# Reviewing a minibinder against ribosomal protein uL22

The target is bacterial uL22, a protein of the large ribosomal subunit.

Target sequence: MEAKAKFTYIRQSPRKLRLVVDLVRGKGVQEALDCLKFQRKVGAVDVSKLIRSAVANALQKGGARADRLFVKTIMVDQAAIMKRFMPRAKGSASSIQKKLSHMTVVLDERI

The site is a mostly helical surface with adjoining loops, where small nonpolar side chains lie among lysines and arginines. The binder, a 72-residue miniprotein, meets it mainly through helices 1, 3 and 4.

Starting binder: SGKKFKDFFRREDKFYEDSFKRIKEKYKDLFSKLKSDEEEYDAFIDIAFEEPEFVKTQDEFDEEFLELMRAN

Structure prediction before any mutation:
């Protein structure tokens, strides 16, 4: 049984988030959350919330046991920044356009 | 039980939003010098996790989530 969660337009760079997701890929959910709690940094907070959202999704479907869930897949993608207004002139008001991220996690059960 | 998880996430998100506003106001000189949303959130997290009351509240959220997991 697979359960997924996706967060979009996270205001953290993909490179920074990838360092964090590598720490938890393949771990059981409790081990991953414990590991992230010790990191106490921005990326770890976001990744922990993502995993907890996927755990909630798995448990809502019924039949899943939290102690068997593990991080099967976790990915970070760069999000495009969409501007709704056409710039006119004067590039002096520099857009503080930051690399934004999407994160996707897939949990599965170990037998 | 999905409504209990949604309520939990809403309350935790609110706690972070309120804490961010409070810390940003308390350290407004520091935050006025930052150049990006990423830098502001990094600074917020660093400061928040040095506050004993913030850490205590986060620990309470963590324990509540474990209880929600066990109830399912």
């Amino acid at each position: 049984m697979e359960a997924k969660a996706k967060f979009t337009y996270i205001r953290q760079s993909p490179r920074k988030l990838r360092l964090v997701v590598d720490l938890v890929r393949g771990k059981g959910v409790q081990e991953a959350l414990d590991c992230l709690k010790f990191q106490r940094k921005v990326g770890a907070v976001d990744v922990s919330k993502l995993i907890r959202s996927a755990v909630a999704n798995a448990l809502q479907k019924g039949g899943a046991r939290a102690d068997r869930l593990f991080v099967k897949t976790i990915m970070v993608d760069q999000a495009a920044i969409m501007k709704r207004f056409m710039p006119r002139a004067k590039g002096s008001a520099s857009s503080i356009q930051k690399k934004l991220s999407h994160m996707t996690v897939v949990l599965d059960e170990r037998i | 039980s999905g409504k209990k998880f949604k309520d939990f996430f809403r309350r935790e998100d609110k706690f972070y939003e309120d804490s961010f506003k409070r810390i940003k106001e308390k350290y407004k000189d520091l935050f006025s010098k930052l150049k990006s949303d990423e830098e502001e959130y990094d600074a917020f997290i660093d400061i928040a996790f040095e506050e004993p009351e913030f850490v205590k509240t986060q620990d309470e959220f963590d324990e509540e989530f474990l209880e929600l997991m066990r109830a399912n």

All structures here are modeled, and every verdict on binding is a prediction drawn from them, with nothing measured. Mutations always refer to the binder, and each variant is compared with the current lead, initially the starting design.

## 1. F5M

Binder F5, in helix 1, rests against target A56, L59 and Q60. Methionine is predicted to impair binding severely. The model finds no reliable placement for the variant, so its contacts are unknown. A flexible chain may be a poor substitute for a broad, rigid ring on this patch.

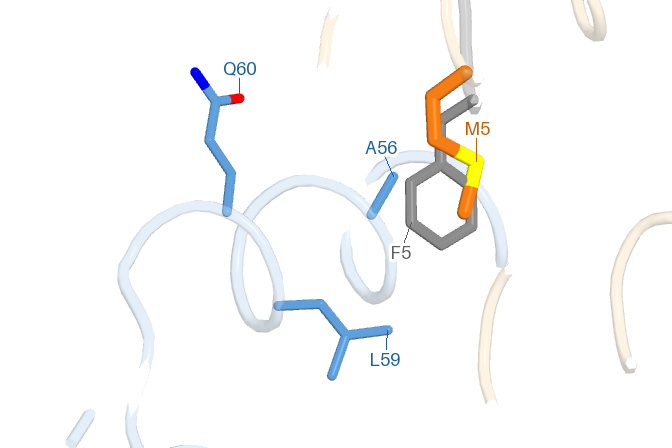
F5M beside target A56, L59 and Q60, with the old side chain gray, the new one orange and target residues blue. In every panel, a dashed line is a polar contact in that particular model; only those that persist from model to model count as bonds in the text.

## 2. E38D

In helix 3, binder E38 lies against target Q12 and forms a salt bridge with K16. Predicted affinity falls with aspartate. The bridge survives but the Q12 contact goes, suggesting that the position needs glutamate's length as well as its charge.

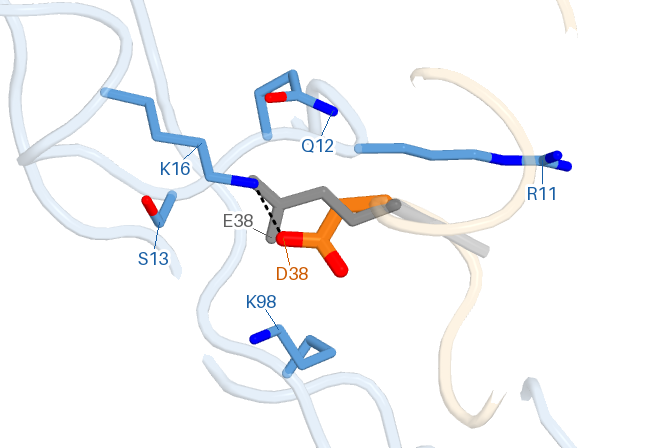
E38D with target R11, Q12, S13, K16 and K98.

## 3. D13N

Binder D13, in helix 1, makes a salt bridge to target K49. With asparagine, predicted affinity holds about level. The neutral amide only grazes K49, so the ion pair seems to contribute little. The mutation is not kept.

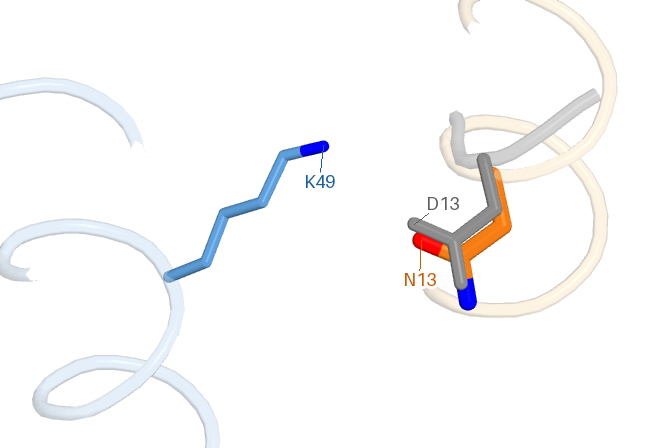
D13N next to target K49.

## 4. L66W

Binder L66, in helix 4, makes only glancing contact with target Q30. Tryptophan is predicted to impair binding. The larger ring does settle against Q30 and L33, so the contacts do not explain the loss. Touching more of the target is no guarantee of a better design.

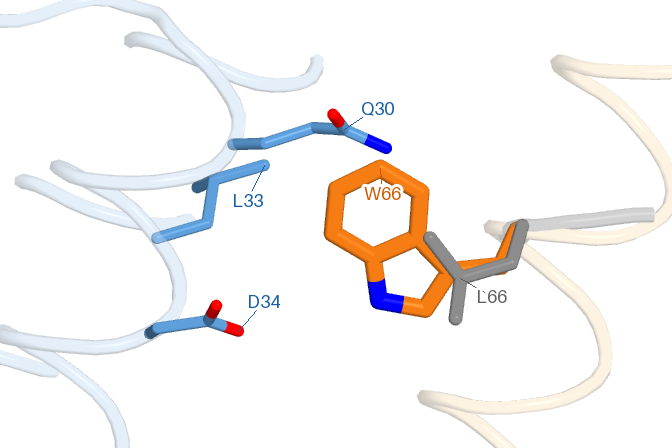
L66W near target Q30, L33 and D34.

## 5. I45V

Binder I45, in helix 3, sits against target K41 and V42. Shortening it to valine lowers predicted affinity. Both contacts remain, but with one carbon fewer the side chain probably fills the space less snugly.

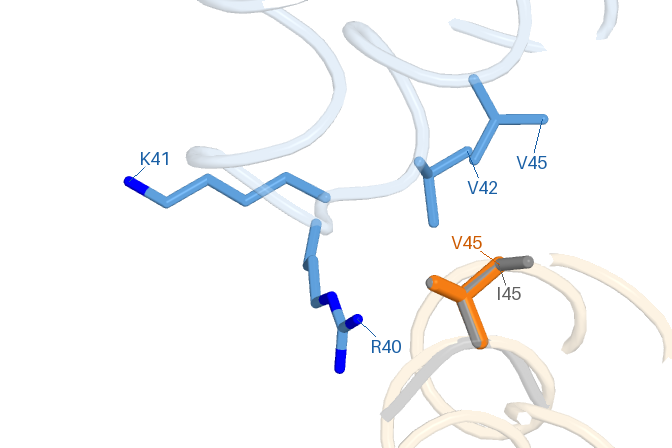
I45V among target R40, K41, V42 and V45.

## 6. F5V

Valine replaces the binder ring that covers target A56, L59 and Q60. Predicted affinity falls sharply, and no dependable complex emerges. Since methionine fares similarly, nonpolar character alone seems insufficient: the size and flat shape of phenylalanine probably matter.

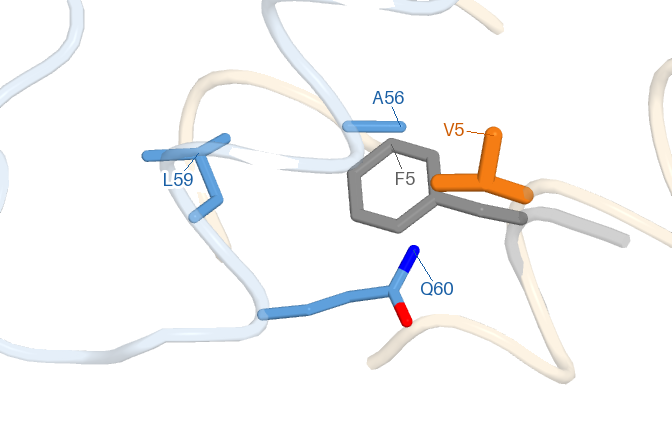
F5V overlaid on the earlier design's pose, with target A56, L59 and Q60.

## 7. D42Q

Binder D42, in helix 3, pairs with target K16 and leans on V42. Glutamine is predicted to impair binding. It keeps the V42 contact but loses the salt bridge, and binder I45 loses touch with target K41. Removing the charge is the likely cause, although the side chain also gets longer.

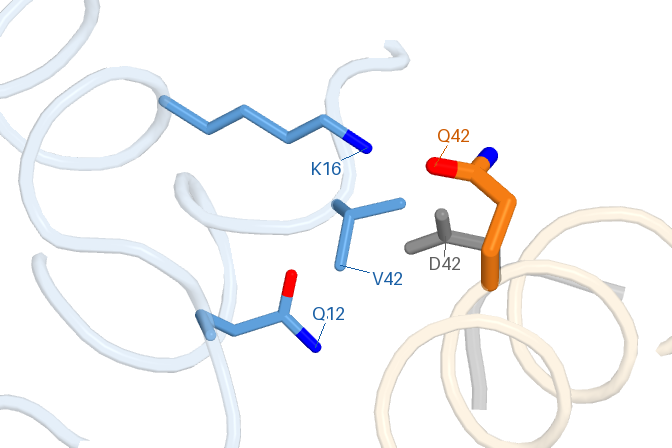
D42Q with target Q12, K16 and V42.

## 8. F49E

Binder F49, in helix 3, lies across target R40 and V45. A large drop in predicted affinity follows the change to glutamate. The variant cannot be placed with confidence. An acid might seem a natural partner for arginine, but the ring probably serves to cover valine and the arginine's hydrocarbon stem, a job that suits a carboxylate poorly.

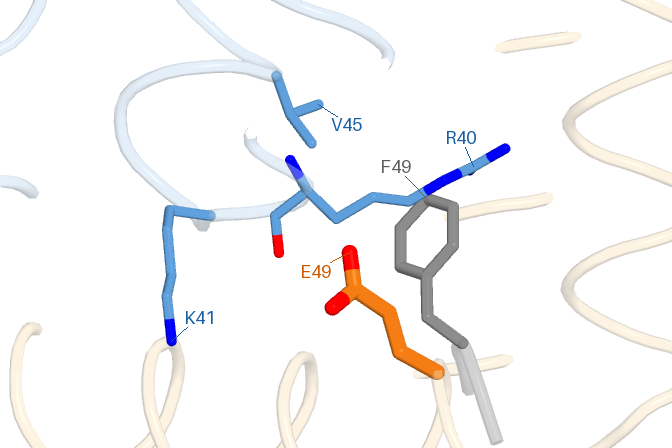
F49E beside target R40, K41 and V45.

## 9. K35I

Binder K35 sits in a loop and has no persistent contact with the target. Isoleucine is predicted to impair binding greatly, leaving the docking uncertain. No lost contact accounts for this. One possibility is that a branched, nonpolar residue disturbs the loop leading into helix 3.

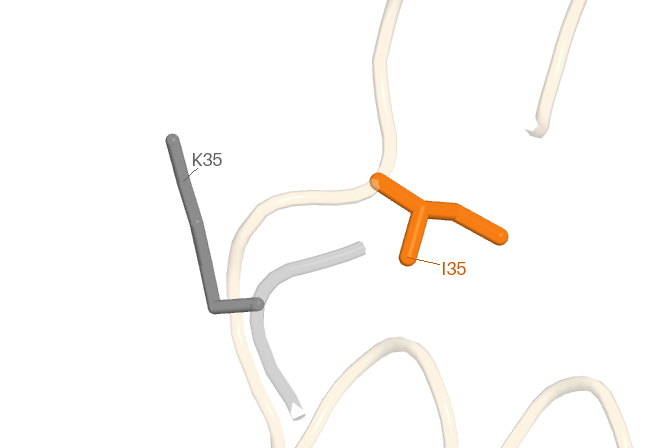
K35I overlaid on the earlier design's pose, with no target residue close enough to draw.

## 10. E12K

Binder E12, in helix 1, forms a salt bridge with target R52. When it becomes lysine, predicted affinity falls steeply. No trustworthy arrangement is found, plausibly because the mutation turns attraction into repulsion on an already basic surface.

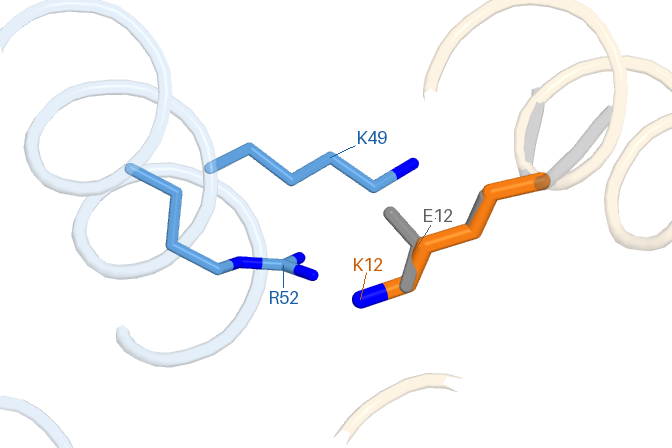
E12K overlaid on the earlier design's pose, with target K49 and R52.

## 11. F65W

Binder F65, in helix 4, nestles against target R52 and V55. Tryptophan leaves predicted binding essentially unchanged. It touches the same residues, so there appears to be room for a larger ring but no reward for it. The current lead keeps phenylalanine.

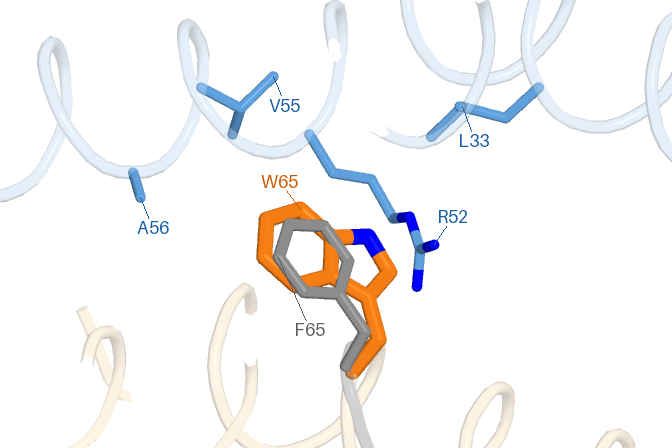
F65W among target L33, R52, V55 and A56.

## 12. F49Y

Tyrosine adds a hydroxyl to the binder ring that contacts target R40 and V45. The mutation is predicted to impair binding heavily, and the model settles on no convincing complex. The hydroxyl may crowd the site or be buried without a partner. Together with F49E, this suggests that the position tolerates polar groups badly.

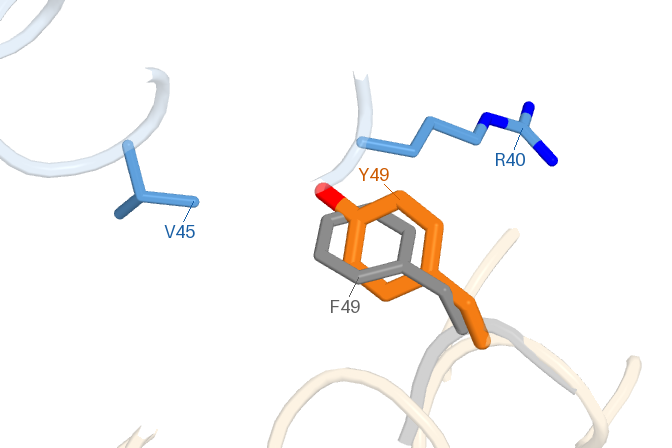
F49Y overlaid on the earlier design's pose, with target R40 and V45.

## 13. E38L

Leucine replaces the binder glutamate that touches target Q12 and bridges to K16. Predicted affinity plunges, with no credible binding geometry. Leucine cannot form a salt bridge, and its larger penalty compared with aspartate suggests that charge matters most here, with reach adding to it.

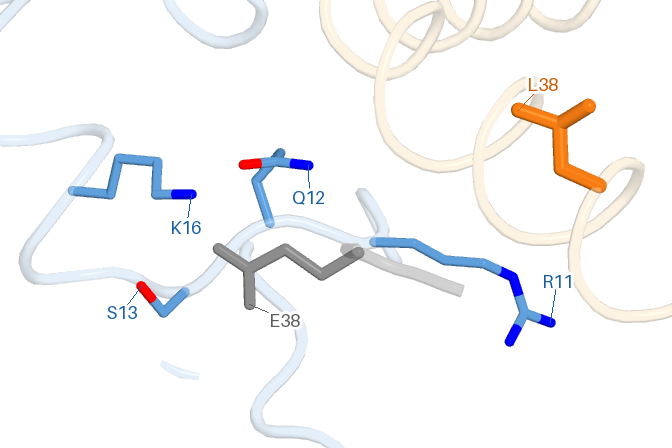
E38L overlaid on the earlier design's pose, with target R11, Q12, S13 and K16.

## 14. F8W

Binder F8, in helix 1, just brushes target R52. Predicted affinity stays about the same with tryptophan. The new ring lies against R52, whose salt bridge shifts from binder E12 to binder D62. The changes may simply offset one another, and the starting design remains the current lead.

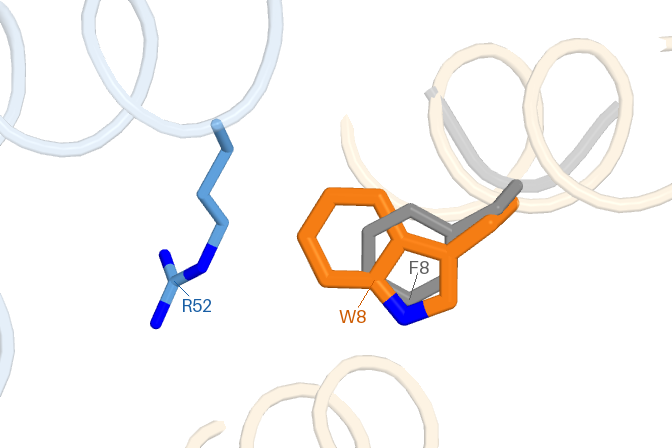
F8W next to target R52.

## 15. D42E

Glutamate takes the place of binder D42, which bridges to target K16 and touches V42. The mutation is predicted to improve binding. E42 keeps both interactions and adds a hydrogen bond to target Q12, and binder E38 now hydrogen-bonds to Q12 too. The extra methylene probably lets the acid reach Q12 while still serving K16. Glutamine has similar length yet lowers predicted affinity, so the benefit seems to require charge as well. This variant becomes the current lead.

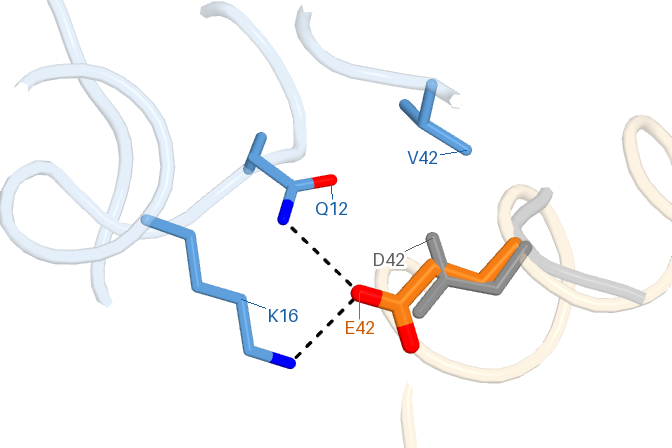
D42E with target Q12, K16 and V42.

## 16. F8L

In the current lead, which carries D42E, binder F8 has only marginal contact with target R52. Predicted affinity rises with leucine. L8 makes no lasting target contact, so its contacts do not explain the gain. Leucine may favor the helix or fit better within the binder, and the neutral result for F8W also suggests that touching R52 from here earns little. The mutation is kept.

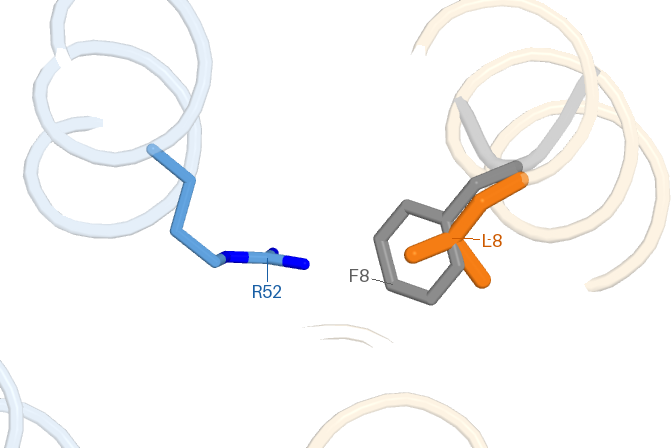
F8L near target R52.

## The resulting design

The best design is F8L/D42E, with a confidently modeled interface and much higher predicted affinity than the start.

Final binder: SGKKFKDLFRREDKFYEDSFKRIKEKYKDLFSKLKSDEEEYEAFIDIAFEEPEFVKTQDEFDEEFLELMRAN

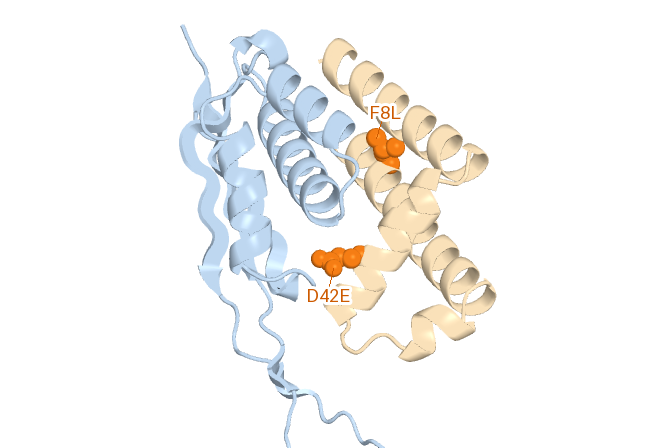
The final complex, with the target pale blue, the binder pale orange and the side chains that differ from the start as orange spheres.

## What this target wants

The predictions favor closely fitted nonpolar side chains along the target's helices. Keep phenylalanine at binder position 5, against target A56 and L59, and at position 49, against R40 and V45. Isoleucine is preferred to valine at position 45, while position 65 accepts phenylalanine or tryptophan. Binder F9, Y16, Y41 and M69 also contribute packing in the model, but remain untested.

They also favor acids with enough reach. Glutamates at binder positions 38 and 42 share target Q12 and K16, and E12 complements target R52. The charge of binder D13 appears dispensable, and the salt bridges from binder D59 and D62 to target K37 are untested. Away from direct contact, leucine is favored at binder position 8, and lysine over isoleucine at position 35.

On these predictions, avoid smaller or more flexible side chains at binder position 5, polar groups at 49, a positive charge at 12, and short or neutral replacements for the glutamates at 38 and 42. Extra bulk is also unpromising: tryptophan brings no predicted gain at 8 or 65, and a predicted loss at 66.